# Substitutions in a minibinder against an ArsR family transcriptional regulator

The target is an ArsR family transcriptional regulator.

Target sequence: MEREQATHIFDSLSSGVRLDIWRLLVKAGHEGRVAGEMASALDVAPNSLSFHLKAMLHAGLVSVEQQGRYQRYRANIPLMMDLIEYMTEACCADDTSAPCHPSQLTKRC

Starting binder: PSQHAKNLLRLLEILYEIVKDQAAGSGRFPAFLRLREKIRRKIISGDASAGEMRSLLVRFIGFRKPN

In silico complex, binder last:
Amino acid sequence: MEREQATHIFDSLSSGVRLDIWRLLVKAGHEGRVAGEMASALDVAPNSLSFHLKAMLHAGLVSVEQQGRYQRYRANIPLMMDLIEYMTEACCADDTSAPCHPSQLTKRC
Amino acid sequence: PSQHAKNLLRLLEILYEIVKDQAAGSGRFPAFLRLREKIRRKIISGDASAGEMRSLLVRFIGFRKPN
């Protein structure tokens, strides 16, 4: 995962509406949710929902599947796992005032 | 706290918000809150390796699933 991708995830989820969309899709699991269902559940206008879903799709936070006339969205949980790995990968790497070397894998940071 | 610690605390807050309803609905909310507090303390104190912190955060987001 690159820094820019991580920044896009945080920026996207700082919106209350997009955070609520993501919470709804995480709750839905593998089944996901159809766009119309999400608009109703969140009491958000369809055009507003579409705007947010496009932004989240661009950030990689969700996937979309065409199911006949309907679009089904799912949360990208593997992306969140990659974010956790990115955020924890280089613990203390830039801290020159404290040791951050192989023995630090068991030390506090 | 360091900038790294501030970034991890922001990540923890986001993970809490996206998972809390599932944790509450499953009867595991006290354990979920205890894990959140454990992670918070380790971030602030710096008392966790990179591997331990990753493992704790992965376990934390795991509350999105039924046991």

All structures and binding effects described here are computed predictions, and none has been measured.

## Step 1: I to M at position 14

Changing I to M at position 14, in the binder's first helix, is expected to hurt badly. The isoleucine rests against target F10, while the methionine variant has no reliable placement on the target. A compact, branched side chain may suit this spot better than a long, flexible one. The starting design remains the baseline.

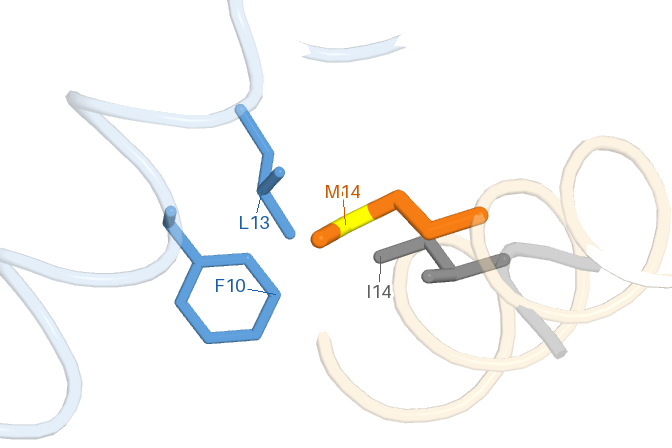
I to M at position 14, with the old side chain in gray, the new one in orange, and target F10 and L13 in blue. The close-ups each come from a single predicted structure, whose polar contacts are dashed; some don't hold up in repeat predictions, and the text doesn't count them.

## Step 2: I to D at position 18

With I to D at position 18, one turn further along, the modelled interaction gets much weaker. Binder I18 lies against target W22 and R23, and with aspartate no convincing complex forms. Although an acid could in principle pair with that arginine, burying a charge beside the tryptophan probably costs too much.

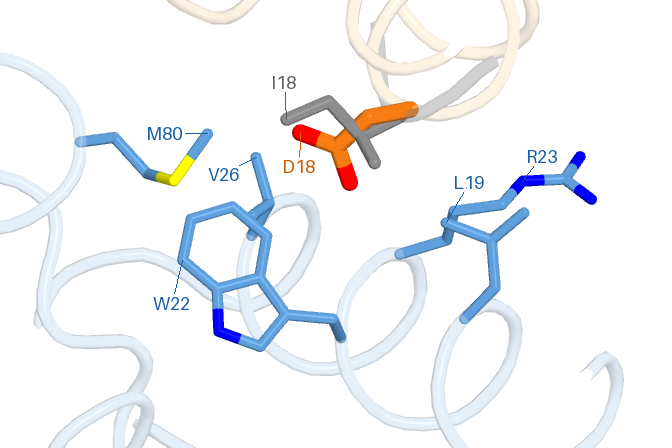
I to D at position 18, overlaid on the baseline pose near target W22 and R23.

## Step 3: L to V at position 57

Substituting L to V at position 57, in the third helix, weakens the modelled interaction sharply. The leucine touches target I84, and the valine variant cannot be docked with confidence. Valine is also hydrophobic but is a carbon shorter, so the likely problem is reach, perhaps compounded by its lower preference for helices.

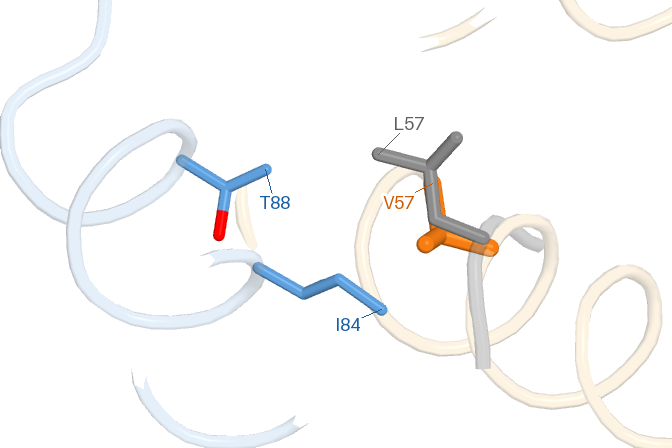
L to V at position 57, superimposed on the baseline beside target I84 and T88.

## Step 4: R to L at position 10

R to L at position 10, in the first helix, is expected to hurt. The arginine lies against target F10, and replacing it leaves the binding mode uncertain. An aromatic neighbour does not necessarily call for a purely hydrophobic partner: arginine's long stem and flat, charged tip can both sit well against a ring.

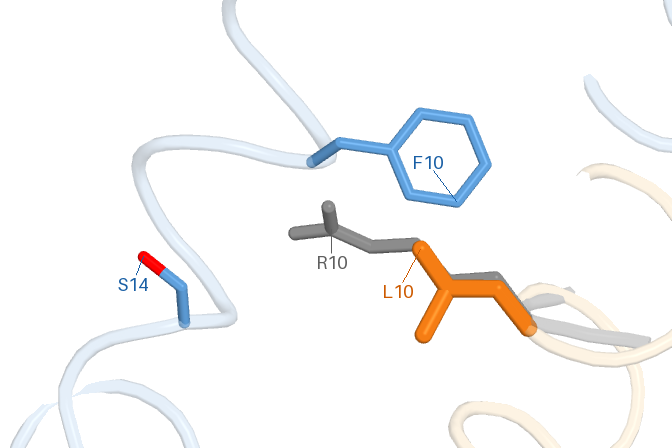
R to L at position 10, placed on the baseline pose with target F10 and S14.

## Step 5: I to F at position 61

The modelled interaction gets much stronger with I to F at position 61, in the third helix. Isoleucine reaches target M80 and M81. Phenylalanine keeps both and adds target W22, I77 and I84, suggesting that its broad ring fills a hydrophobic hollow that isoleucine leaves partly empty. This variant becomes the baseline.

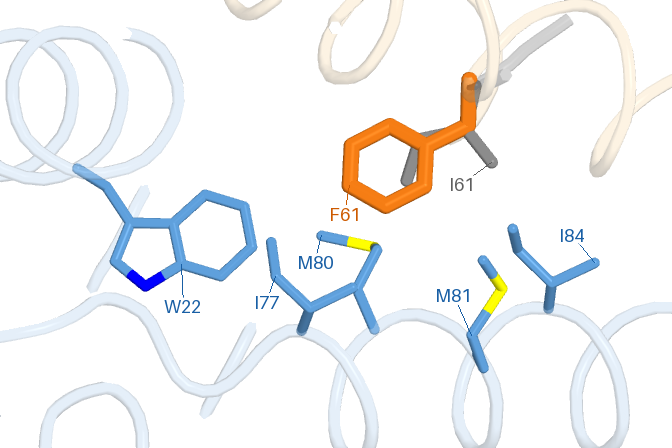
I to F at position 61 among target W22, I77, M80, M81 and I84.

## Step 6: S to L at position 49

S to L at position 49, in a binder loop, is expected to hurt a great deal. The serine only grazes target R108, yet the leucine variant has no dependable bound arrangement. So faint a contact does not explain the result. One possibility is that the small polar residue helps shape the loop leading into the third helix.

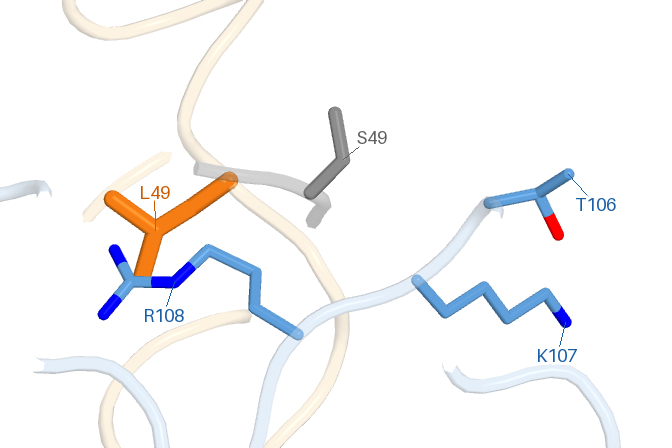
S to L at position 49, overlaid on the baseline near target T106, K107 and R108.

## Step 7: R to I at position 10

Making the substitution R to I at position 10 leaves the modelled interaction far weaker. In this baseline, the arginine both touches target F10 and hydrogen bonds to target S14. Isoleucine's side chain cannot make that bond, and the variant's placement is unclear. Together with the leucine result, this suggests that the site rewards length and a polar tip.

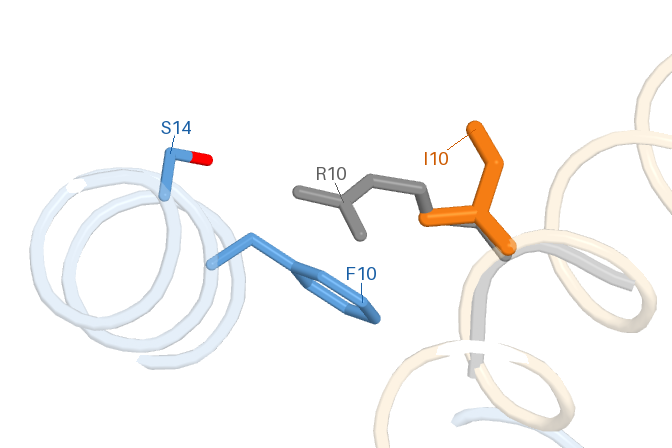
R to I at position 10, set on the baseline pose beside target F10 and S14.

## Step 8: R to L at position 54

R to L at position 54, in the third helix, is expected to hurt severely. Binder R54 leans on target E85 and T88, whereas the leucine version yields no trustworthy complex. A long, positive side chain plausibly suits this acidic, polar patch better than a shorter, greasy one.

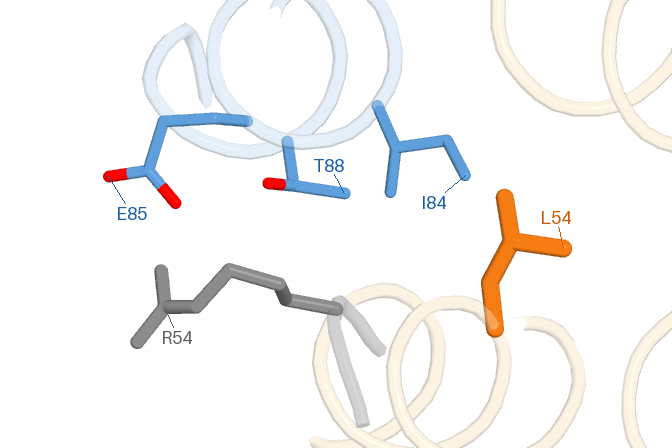
R to L at position 54, superimposed on the baseline with target I84, E85 and T88.

## Step 9: I to Y at position 18

After I to Y at position 18, the modelled interaction is much weaker. The baseline isoleucine now nestles among target L19, W22 and V26, and the tyrosine variant finds no well-defined fit. Its ring may be too bulky for that space, and its hydroxyl may lack a partner there.

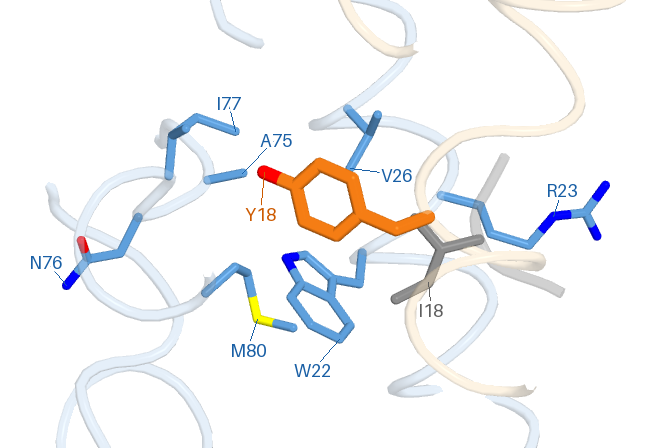
I to Y at position 18, with nearby target residues including W22, R23, V26 and M80.

## Step 10: E to D at position 17

E to D at position 17, in the first helix, is expected to hurt greatly. Both acids touch target L19 and keep a backbone hydrogen bond with target R23, but only glutamate forms a salt bridge to that arginine.

In the variant, binder D21 pairs with target R23 instead, and binder K20 no longer holds a like charge close to it. These seemingly favorable shifts do not compensate, which suggests that glutamate's extra reach matters even when the charge is unchanged.

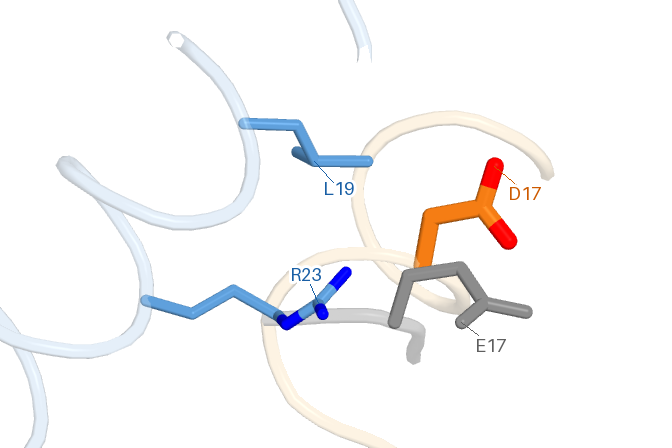
E to D at position 17 beside target L19 and R23.

## Step 11: G to E at position 25

G to E at position 25, in the first helix, is expected to help. Glycine makes no lasting contact with the target, while glutamate forms a salt bridge with target K27. The new charge pair is the likeliest explanation, though replacing a flexible glycine may also steady the helix. The baseline now carries both E25 and F61.

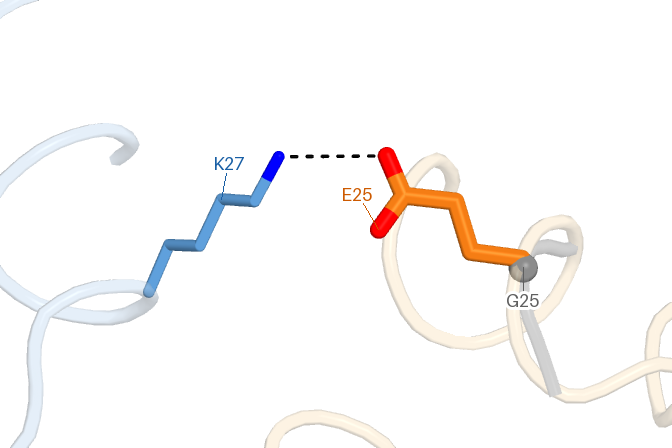
G to E at position 25 next to target K27.

## Step 12: I to F at position 14

The modelled interaction gets weaker with I to F at position 14. The ring keeps isoleucine's contacts with target F10 and L13 and also reaches target M80. Further along, however, binder E17 loses its salt bridge to target R23 and binder I18 loses touch with target L19, although binder K20 also ceases to sit near that arginine.

The larger side chain may nudge the helix out of position, gaining a local contact at its neighbours' expense. The baseline keeps I14.

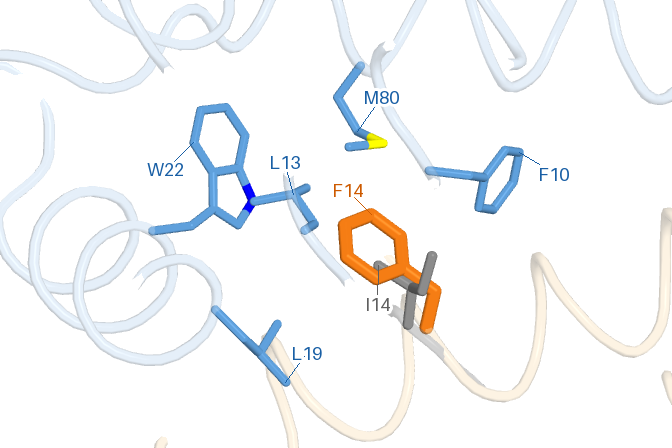
I to F at position 14 among target F10, L13, L19, W22 and M80.

## Step 13: I to H at position 18

I to H at position 18 is expected to hurt heavily. Isoleucine's fit against target L19, W22 and V26 gives way to an uncertain binding mode. Histidine, like aspartate and tyrosine, changes the shape and brings polar atoms into a hydrophobic site, so all three results point toward a medium-sized aliphatic residue.

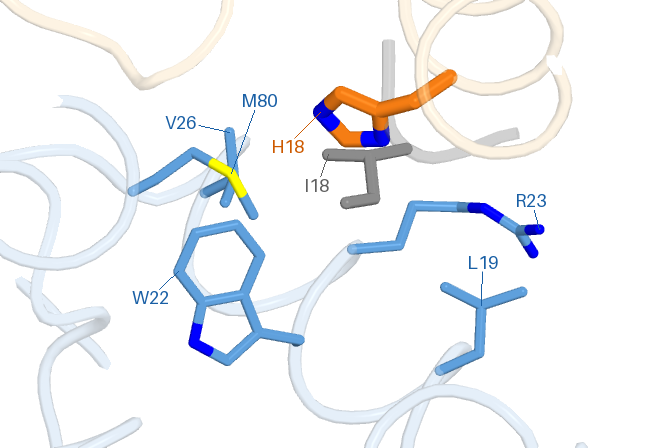
I to H at position 18, overlaid on the baseline near target L19, W22 and V26.

## Step 14: R to L at position 54

Repeated on the baseline that includes E25, R to L at position 54 again makes the modelled interaction far weaker. The arginine still meets target E85 and T88, and the leucine variant again lacks a credible placement. The added salt bridge on the first helix apparently cannot make up for this loss on the third.

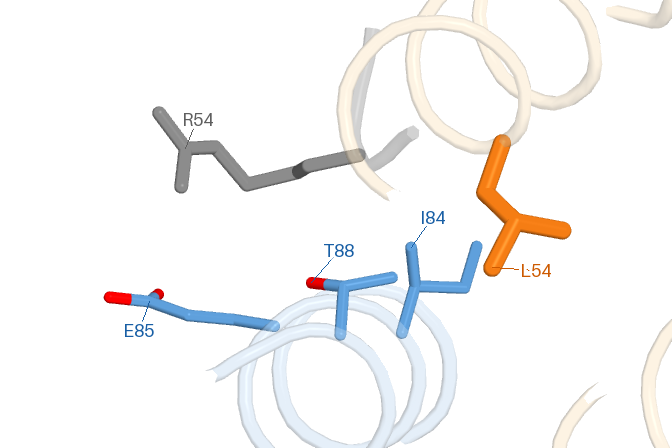
R to L at position 54, placed on the baseline pose by target I84, E85 and T88.

## Step 15: V to A at position 58

V to A at position 58, in the third helix, is expected to hurt markedly. Valine contacts target M81, and with alanine the binder has no clear docking position. A lone methyl group probably leaves a gap beside that methionine, which binder F61 also touches.

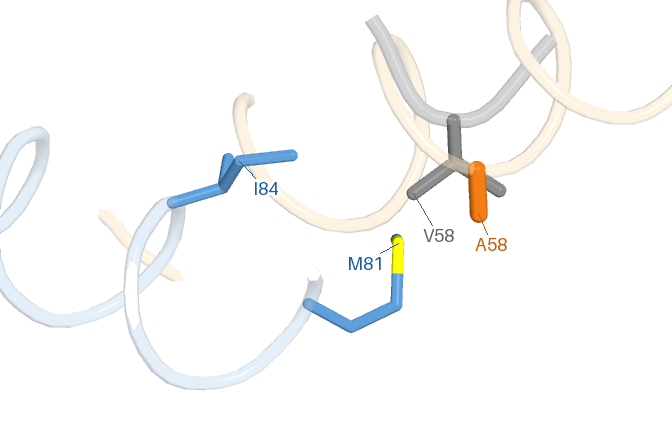
V to A at position 58 with target M81 and I84.

## Step 16: E to L at position 25

With E to L at position 25, the modelled interaction becomes much weaker. Leucine cannot keep the salt bridge to target K27, and no reliable complex emerges. That loss may not be the whole story, since designs with glycine here dock without the bridge. A hydrophobic side chain beside the charged lysine could carry a cost of its own.

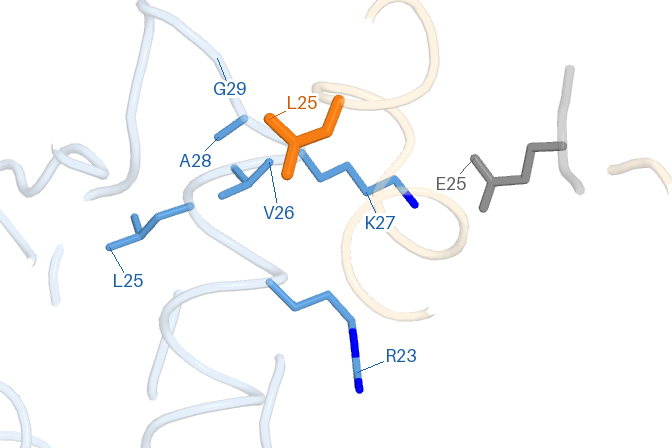
E to L at position 25, superimposed on the baseline near target V26, K27 and A28.

## The best design and what the target wants

The best design in the series combines I to F at position 61 with G to E at position 25, and its modelled interaction is much stronger than that of the starting binder.

Final binder: PSQHAKNLLRLLEILYEIVKDQAAESGRFPAFLRLREKIRRKIISGDASAGEMRSLLVRFFGFRKPN

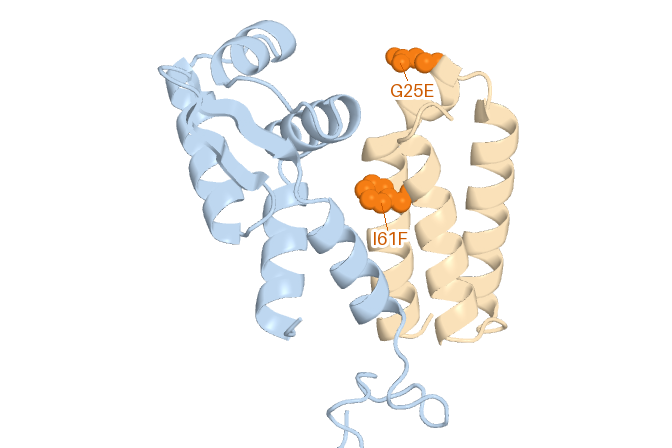
The whole final complex, with the target in pale blue, the binder in pale orange, and binder E25 and F61 as orange spheres.

The predictions favor a closely fitted hydrophobic face built from the binder's first and third helices. On the third, they favor an aromatic ring at position 61 spanning target W22, I77, M80, M81 and I84, supported by binder L57 against target I84 and binder V58 against target M81. On the first, they favor compact, branched isoleucines at position 14, facing target F10 and L13, and at position 18, facing target L19, W22 and V26. Binder L8, L11 and L15 also line this face, but no substitution tests them.

Around that core, the predictions favor long, charged side chains matched to their neighbours. Binder R10 meets target F10 and S14, and binder R54 meets target E85 and T88. Binder E17 and E25 form salt bridges with target R23 and K27, respectively.

They disfavor shortening the side chains at binder positions 17, 57 and 58, placing methionine or phenylalanine at 14, and introducing polar or aromatic residues at 18. Swapping the polar residues at 10, 25, 49 or 54 for aliphatic ones is also expected to hurt. Among the substitutions tried, extra hydrophobic bulk is predicted to help only at position 61, where the target appears to have room for it.